Student: How does a binder hold a surface that mixes greasy, aromatic side chains with charges and exposed backbone? The target is universal stress protein UspA from a Clostridiaceae bacterium, and the binder is a helical miniprotein.

Target: MNTYRSVLVCVTQQKSCERLIKAGAGLKRKDGTLYVIHVTKENWNFVDNHKDGKALEYLYNQAKSHGADLTILNSDKIPETIAQFAQHYEIELIIAGEGPKGSDNLFIKRLSSLLEGTETEIQIIPS

Starting binder: SNNEEIEELLVELIQALIAKSEDSGELRQLLRRLRKRAKEFPDEPLRRFMRVVFLQLKSYYKENRIDDPRIKEIFRRVEEKLDQ

Here is the predicted structure of the unmutated complex.
Amino acid sequence: MNTYRSVLVCVTQQKSCERLIKAGAGLKRKDGTLYVIHVTKENWNFVDNHKDGKALEYLYNQAKSHGADLTILNSDKIPETIAQFAQHYEIELIIAGEGPKGSDNLFIKRLSSLLEGTETEIQIIPS
Amino acid sequence: SNNEEIEELLVELIQALIAKSEDSGELRQLLRRLRKRAKEFPDEPLRRFMRVVFLQLKSYYKENRIDDPRIKEIFRRVEEKLDQ
Repeated sequence: MNTYRSVLVCVTQQKSCERLIKAGAGLKRKDGTLYVIHVTKENWNFVDNHKDGKALEYLYNQAKSHGADLTILNSDKIPETIAQFAQHYEIELIIAGEGPKGSDNLFIKRLSSLLEGTETEIQIIPS
Repeated sequence: SNNEEIEELLVELIQALIAKSEDSGELRQLLRRLRKRAKEFPDEPLRRFMRVVFLQLKSYYKENRIDDPRIKEIFRRVEEKLDQ
């Protein structure tokens, strides 16, 4: 049984994030840090109108209600961005959701490869 | 008002990030937009706009690895007010 000082929850769909964030909160040490990351390929820049303010508000509120630090990044290279974040913030555990049924989860395979040889663990939470 | 407090904290945050940035043009433009929207928007649309600004500034802070305790404290204060 492990508890972790730093947990990173990877959210791909903003509206379905609650289950993953709860899992991360449950595995985190009392004095640890819970991070939530959403990496989007859409342009995330300094503009006064963002297309989906309600979805962002929901994600923000879910992260906040569990004491999580939410970060939204713009990148075409999602596994690489998450791996760099995890290395920079010395993440001990990454939580990600299960992909569609029957699909090859290339994201998890690539992320695992990028983190090979590190102490960072990856857990997949079933749908 | 709570929105006035959030606006002034965001101004302080943007100015602190400008001081840490080699190219601050977009941040200065964001500052002007924030001031303009605060005069134009009713309370609820303004709050939503300011939440988006907060998240964009947090992304900027992390992407540029600024890692400044004083700026981190300003982020904390903004978040506290947004939750009220």

Tutor: It has to cover the nonpolar patches while giving polar groups partners to replace water. All structures and binding outcomes here are computed, not measured. Each design mutates the baseline, the best binder so far.

Student: In the binder's third helix, Q56 lies against target W44 and F46, while K58 pairs with target D69 and hydrogen-bonds to L70's backbone. What happens to affinity with Q56K and K58H?

Tutor: Predicted affinity holds about steady, so the baseline stays. K56 trades target F46 for a hydrogen bond to N45. H58 keeps both partners, though without a salt bridge.

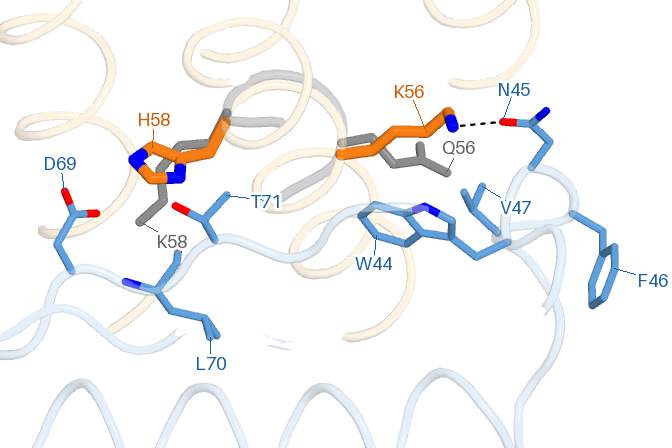
Q56K and K58H near target W44, N45, D69 and L70, with old side chains gray, new ones orange and target residues blue. Here and below, any dashes link polar atoms that lie close in one sampled model; the text goes by what most predictions agree on, which may be fewer bonds.

Student: In the fourth helix, E79 and D83 pair with target K64, and D83 hydrogen-bonds to target Y60. Briefly: E79D, D83Q and K58H, and binding?

Tutor: Little predicted effect; the baseline stands. D79 keeps its salt bridge and takes over bonding to Y60, perhaps compensating for Q83's missing charge.

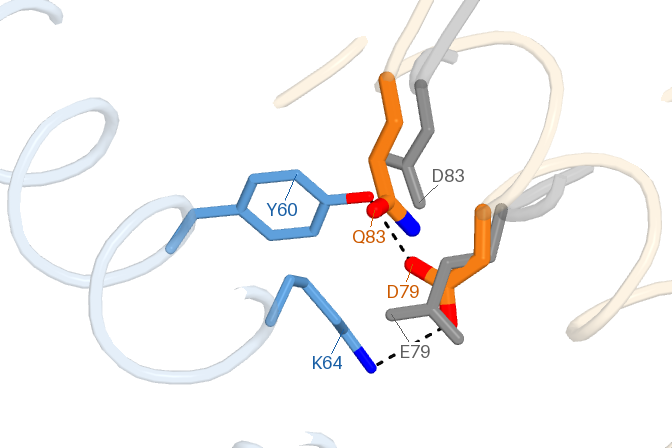
E79D and D83Q beside target Y60 and K64.

Student: K62 contacts target D69 and T71, loop residue R65 touches target H88, and F75 has no steady partner. Could K62E, R65G and F75L cost the binder some grip?

Tutor: No, the modelled grip tightens, and all three enter the baseline. E62 reaches target L73 and hydrogen-bonds to Y89, while binder E63 gains N74's backbone. G65 and L75 make no steady contact. A carboxylate suits tyrosine's hydroxyl, but the credit cannot be divided.

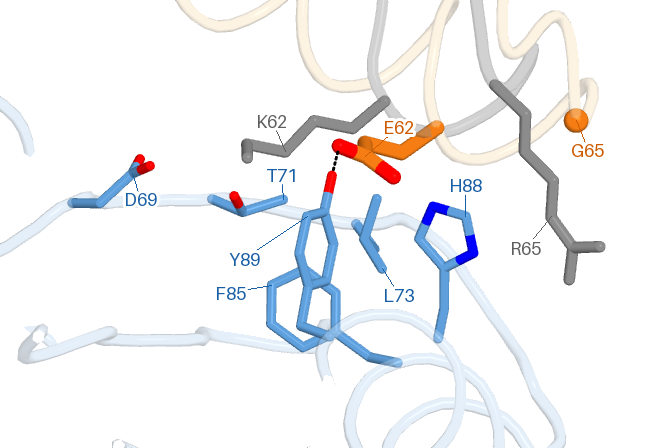
K62E and R65G near target D69, L73, H88 and Y89.

Student: R33, in the second helix, bonds to target V47's backbone. R51 pairs with target E57 and leans on Y60. How do R33M and R51Q affect the thermodynamic favourability of binding?

Tutor: It goes down sharply in the prediction, and no reliable binding arrangement emerges. Losing both arginines' polar contacts may be responsible.

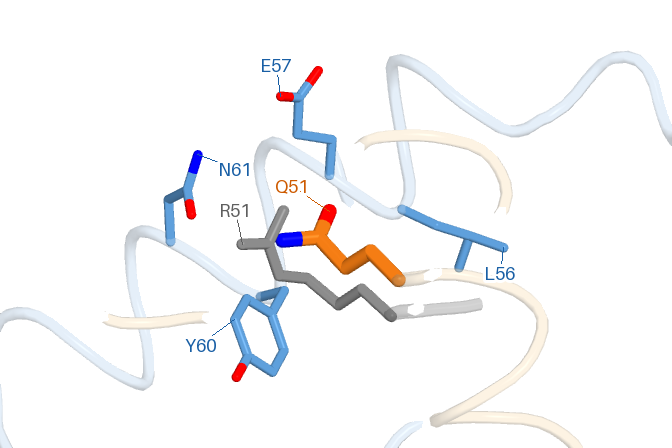
R51Q near target E57 and Y60.

Student: R48 touches target E57, E63 holds target L73 and N74, and the binder's own Y60 has no steady partner. What happens to affinity with R48S, Y60K and E63G?

Tutor: Predicted affinity falls steeply, and the binder cannot be placed with confidence. The shorter residues probably give up contacts, and glycine may weaken the helix.

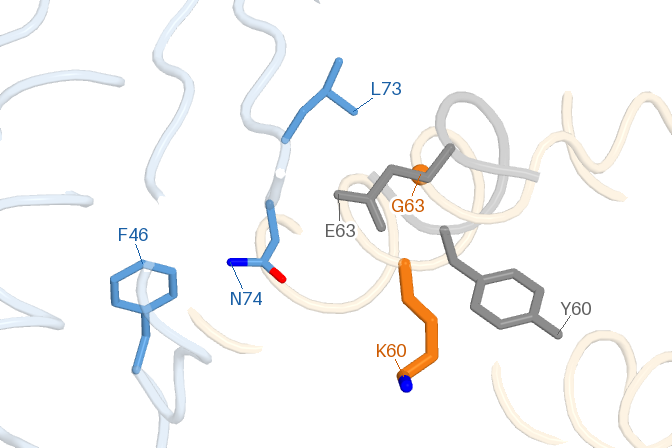
E63G and Y60K near target F46, L73 and N74.

Student: Q56 rests against the target's W44, N45 and F46 loop. D67 and K72 only graze target H88 and Y89. Briefly: Q56D, D67E and K72R?

Tutor: They badly impair predicted binding. E67 and R72 gain hydrogen bonds to those residues, but D56 retains only F46. A short carboxylate probably fits poorly among aromatic rings.

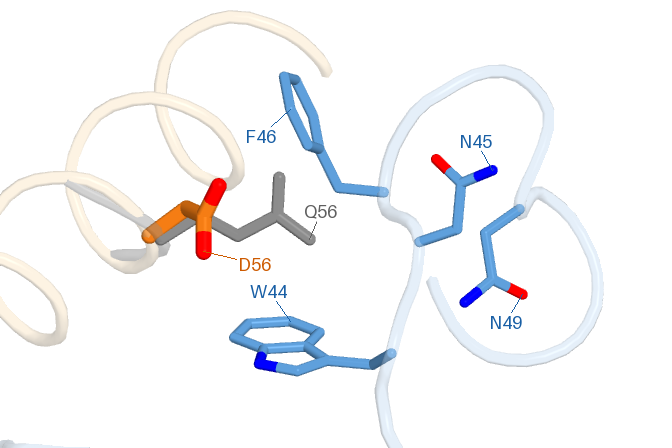
Q56D beside target W44, N45 and F46.

Student: R37 has no steady partner, R51 still holds target E57 and Y60, and Q56 meets the loop. Could R37W, R51Y and Q56E cost some grip?

Tutor: Yes, the predicted grip loosens greatly, with no trustworthy placement. An acid at 56 is again suspect, though the added rings could also interfere.

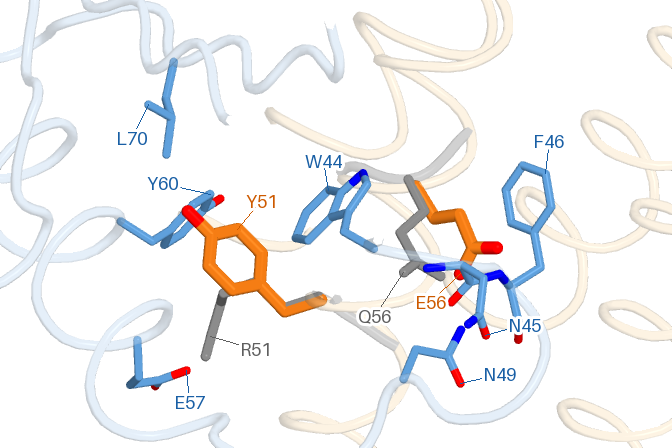
Q56E and R51Y overlaid on the baseline's pose, near target W44, F46, E57 and Y60.

Student: V52 touches target L56, and D83 holds target Y60 and K64. How does favourability respond to V52L with D83Q?

Tutor: It goes up in the model, and both join the baseline. L52 still meets L56, Q83 stays against K64, and binder E79 picks up a hydrogen bond to Y60. Leucine may fill the greasy space better and favors helices more than valine, but it is not tested alone.

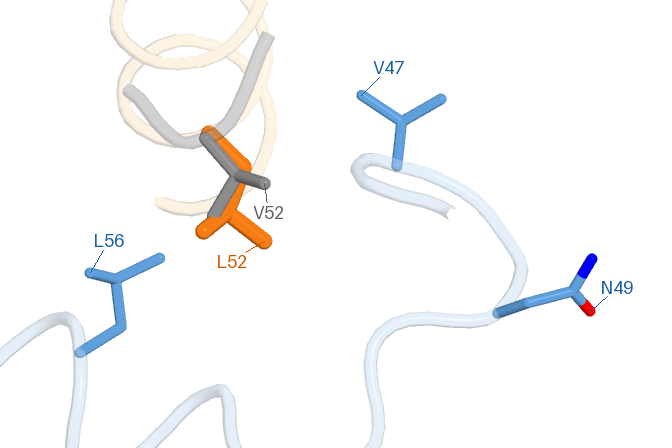
V52L near target V47 and L56.

Student: R37 remains unpartnered, F49 covers target V47, and K58 holds target D69 and L70. What happens to affinity with R37E, F49V and K58H?

Tutor: Predicted affinity falls. V49 scarcely reaches V47, and H58 keeps L70 but loses D69. Earlier designs tolerate H58, so the smaller residue at 49 or the charge reversal at 37 may contribute.

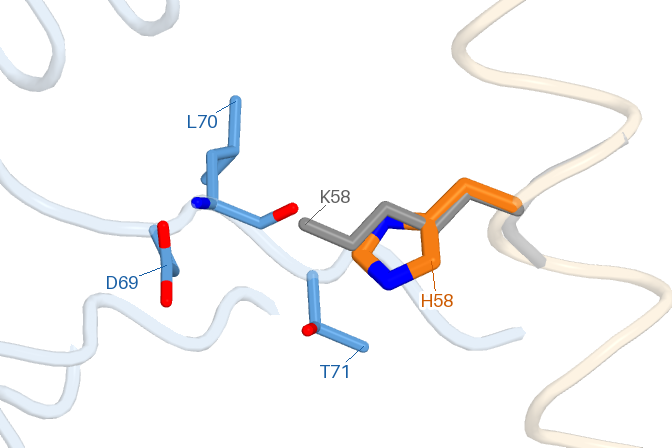
K58H beside target D69, L70 and T71.

Student: V53 touches target V47, S59 meets target F46 and I72's backbone, and E79 holds target Y60 and K64. Briefly: V53A, S59G and E79D?

Tutor: Essentially no predicted effect, so none is kept. A53 and G59 make only faint contact, but binder L52 now reaches V47, possibly compensating. D79 retains both partners, though it sits near the like charge of target D69.

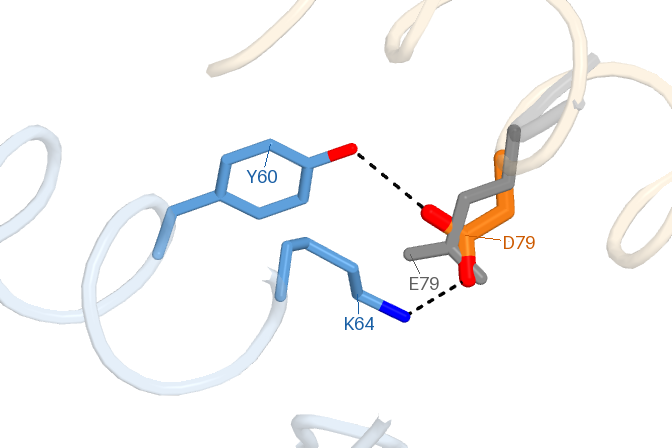
E79D beside target Y60 and K64.

Student: E44 has no steady partner, R51 holds target E57 and Y60, and Q56 meets target F46 and V47's backbone. Could E44K, R51V and Q56K cost some grip?

Tutor: No, the computed grip tightens, and all three are carried forward. V51 sits against Y60 while binder R47 and R48 take over pairing with E57, so R51's salt bridge is replaceable. K56 lies along W44 and V47 and hydrogen-bonds to N45; K44 stays unpartnered. Q56K brings no gain earlier alongside K58H, so context may matter.

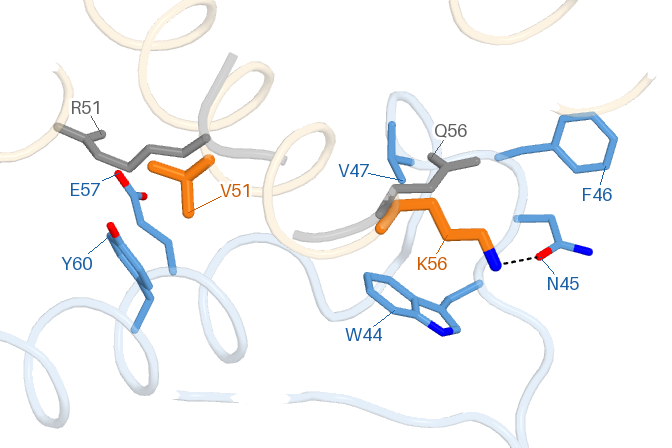
Q56K and R51V near target W44, N45, V47, E57 and Y60.

Student: L27 has no steady partner, K58 holds target D69 and L70, and S59 bonds to target I72's backbone. How do L27E, K58H and S59Q affect favourability?

Tutor: The prediction goes far down. H58 merely brushes L70, and Q59 presses against I72 and L73 without the hydrogen bond. Since glycine is tolerated at 59, glutamine's bulk may be the trouble. E27 might also disturb the binder's fold.

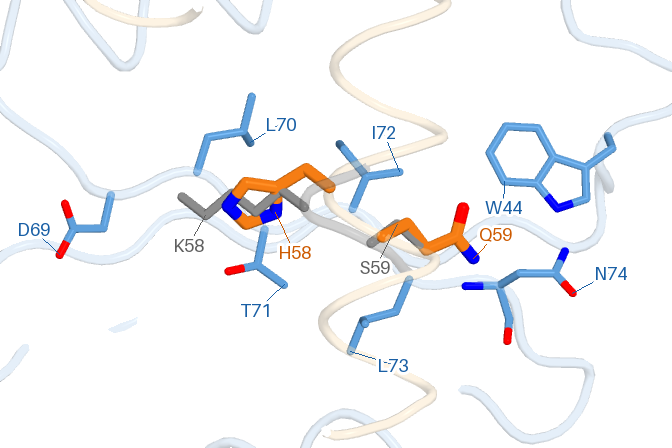
S59Q and K58H along target D69, L70, I72 and L73.

Student: E62 contacts target T71 and Y89, while E79 and Q83 hold target Y60 and K64. What happens to affinity with E62P, E79S and Q83Y?

Tutor: Expected affinity drops heavily. P62 loses its partners, and neighboring hydrogen bonds to the target strand vanish, plausibly because proline distorts the helix. S79 and Y83 keep K64 but lose Y60 and the salt bridge.

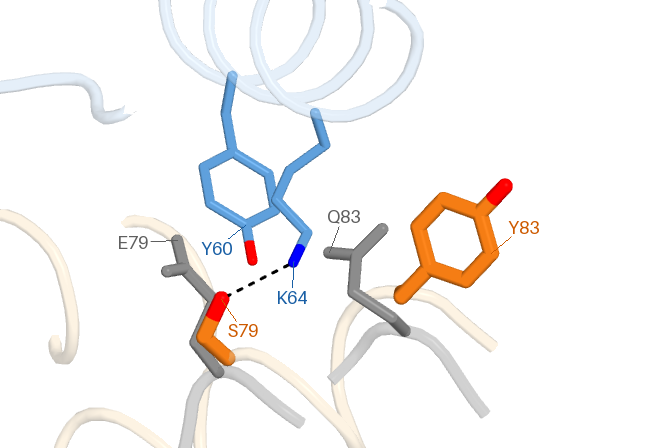
E79S and Q83Y beside target Y60 and K64.

Student: L52 meets target V47, G53 and L56; L55 nestles among target W44, Y60, L70 and I72; E62 bonds to target Y89. Briefly: L52Y, L55I and E62R?

Tutor: They strongly impair predicted binding, and the binder shifts. Y52 reaches W44 and I72, I55 loses W44, and R62 pairs with D69, but binder K58 lets go of L70's backbone. The altered shapes may pry the helix out of position.

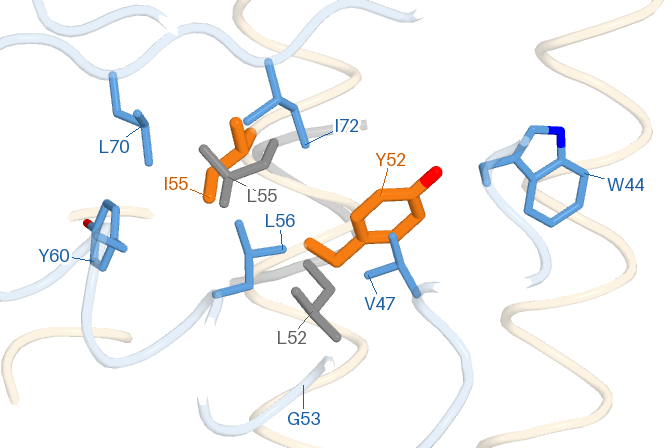
L55I and L52Y among target W44, V47, L56, L70 and I72.

Student: K56 holds target W44, N45 and V47, K58 holds D69 and L70, and E62 holds T71 and Y89. Could K56R, K58G and E62I cost some grip?

Tutor: Yes, the modelled grip loosens greatly. R56 keeps only W44, G58 has no steady contact, and I62 keeps only T71. Shedding polar links to both loop and strand probably explains it.

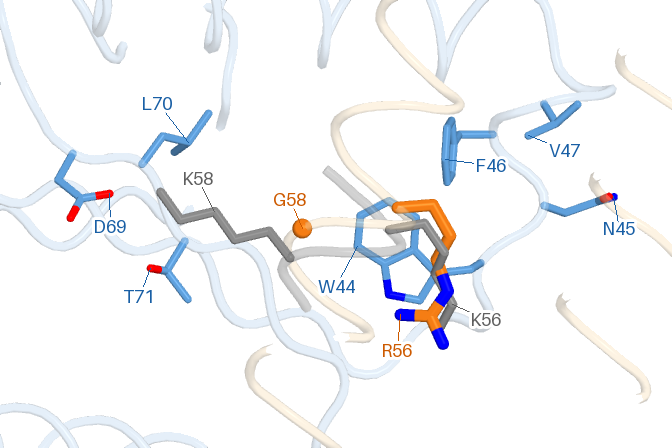
K56R and K58G near target W44, N45, D69 and L70.

Student: R48 pairs with target E57 beside G53 and K54, L55 fills the greasy patch, and K56 holds the loop. How do R48M, L55H and K56Q affect favourability?

Tutor: It plunges in the prediction, leaving no dependable pose. Earlier baselines accommodate Q56, so suspicion falls more on the lost charge at 48 and a polar ring at 55.

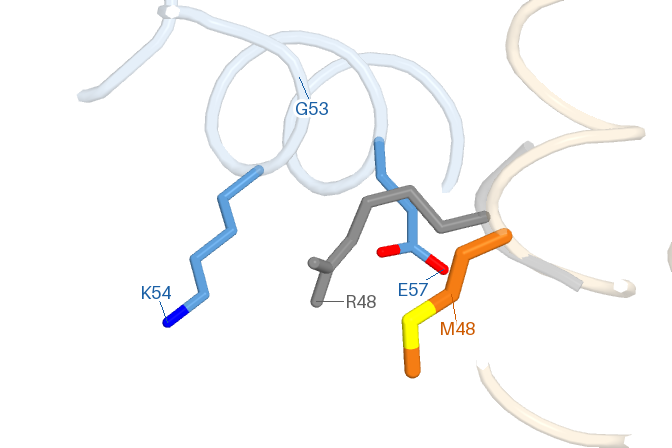
R48M overlaid on the baseline's pose, near target G53, K54 and E57.

Student: K56 hydrogen-bonds to target N45, and E62 to target Y89. What happens to affinity with K56M and E62Q?

Tutor: Predicted affinity falls sharply. M56 still lies along the loop, but both hydrogen bonds disappear, as does binder R47's salt bridge to E57. Similar shape apparently cannot replace these charged tips.

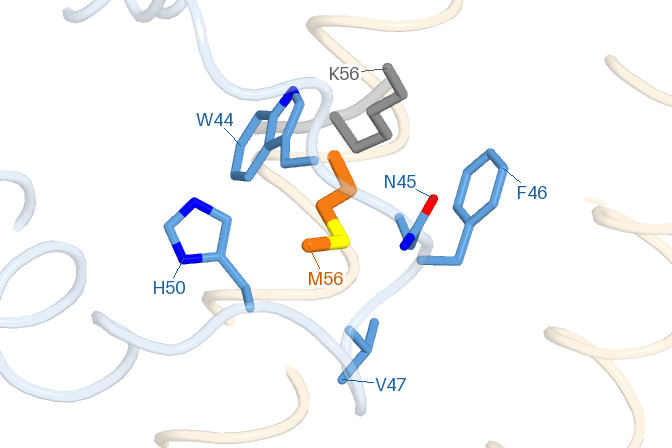
K56M beside target W44, N45 and F46.

Student: Which design is best overall?

Tutor: The one carrying E44K, R51V, V52L, Q56K, K62E, R65G, F75L and D83Q. It is predicted to bind far better than the start, with a confidently modelled interface.

Final binder: SNNEEIEELLVELIQALIAKSEDSGELRQLLRRLRKRAKEFPDKPLRRFMVLVFLKLKSYYEENGIDDPRIKEILRRVEEKLQQ

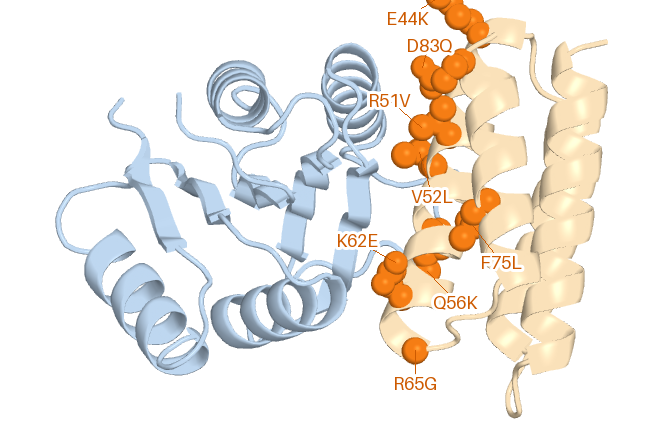
The final complex, with the target pale blue, the binder pale orange and side chains changed from the start as orange spheres.

Student: What does this target want from a binder?

Tutor: The predictions favor a nonpolar center on the third helix: leucines at 52 and 55 against target L56, W44, L70 and I72, with F49 on target V47 and V51 on target Y60. Around it they favor arginines at 47 and 48 for target E57, K56 for N45, K58 for D69 and L70, and glutamates at 62 and 63 for Y89 and N74's backbone. Position 59 does best small, and an acid at 79 suits target K64 and Y60.

They disfavor acids at 56, rings at 52 or 55, bulk at 59, proline at 62 and stripping away the surrounding polar links. Because mutations arrive in groups, each preference remains an inference.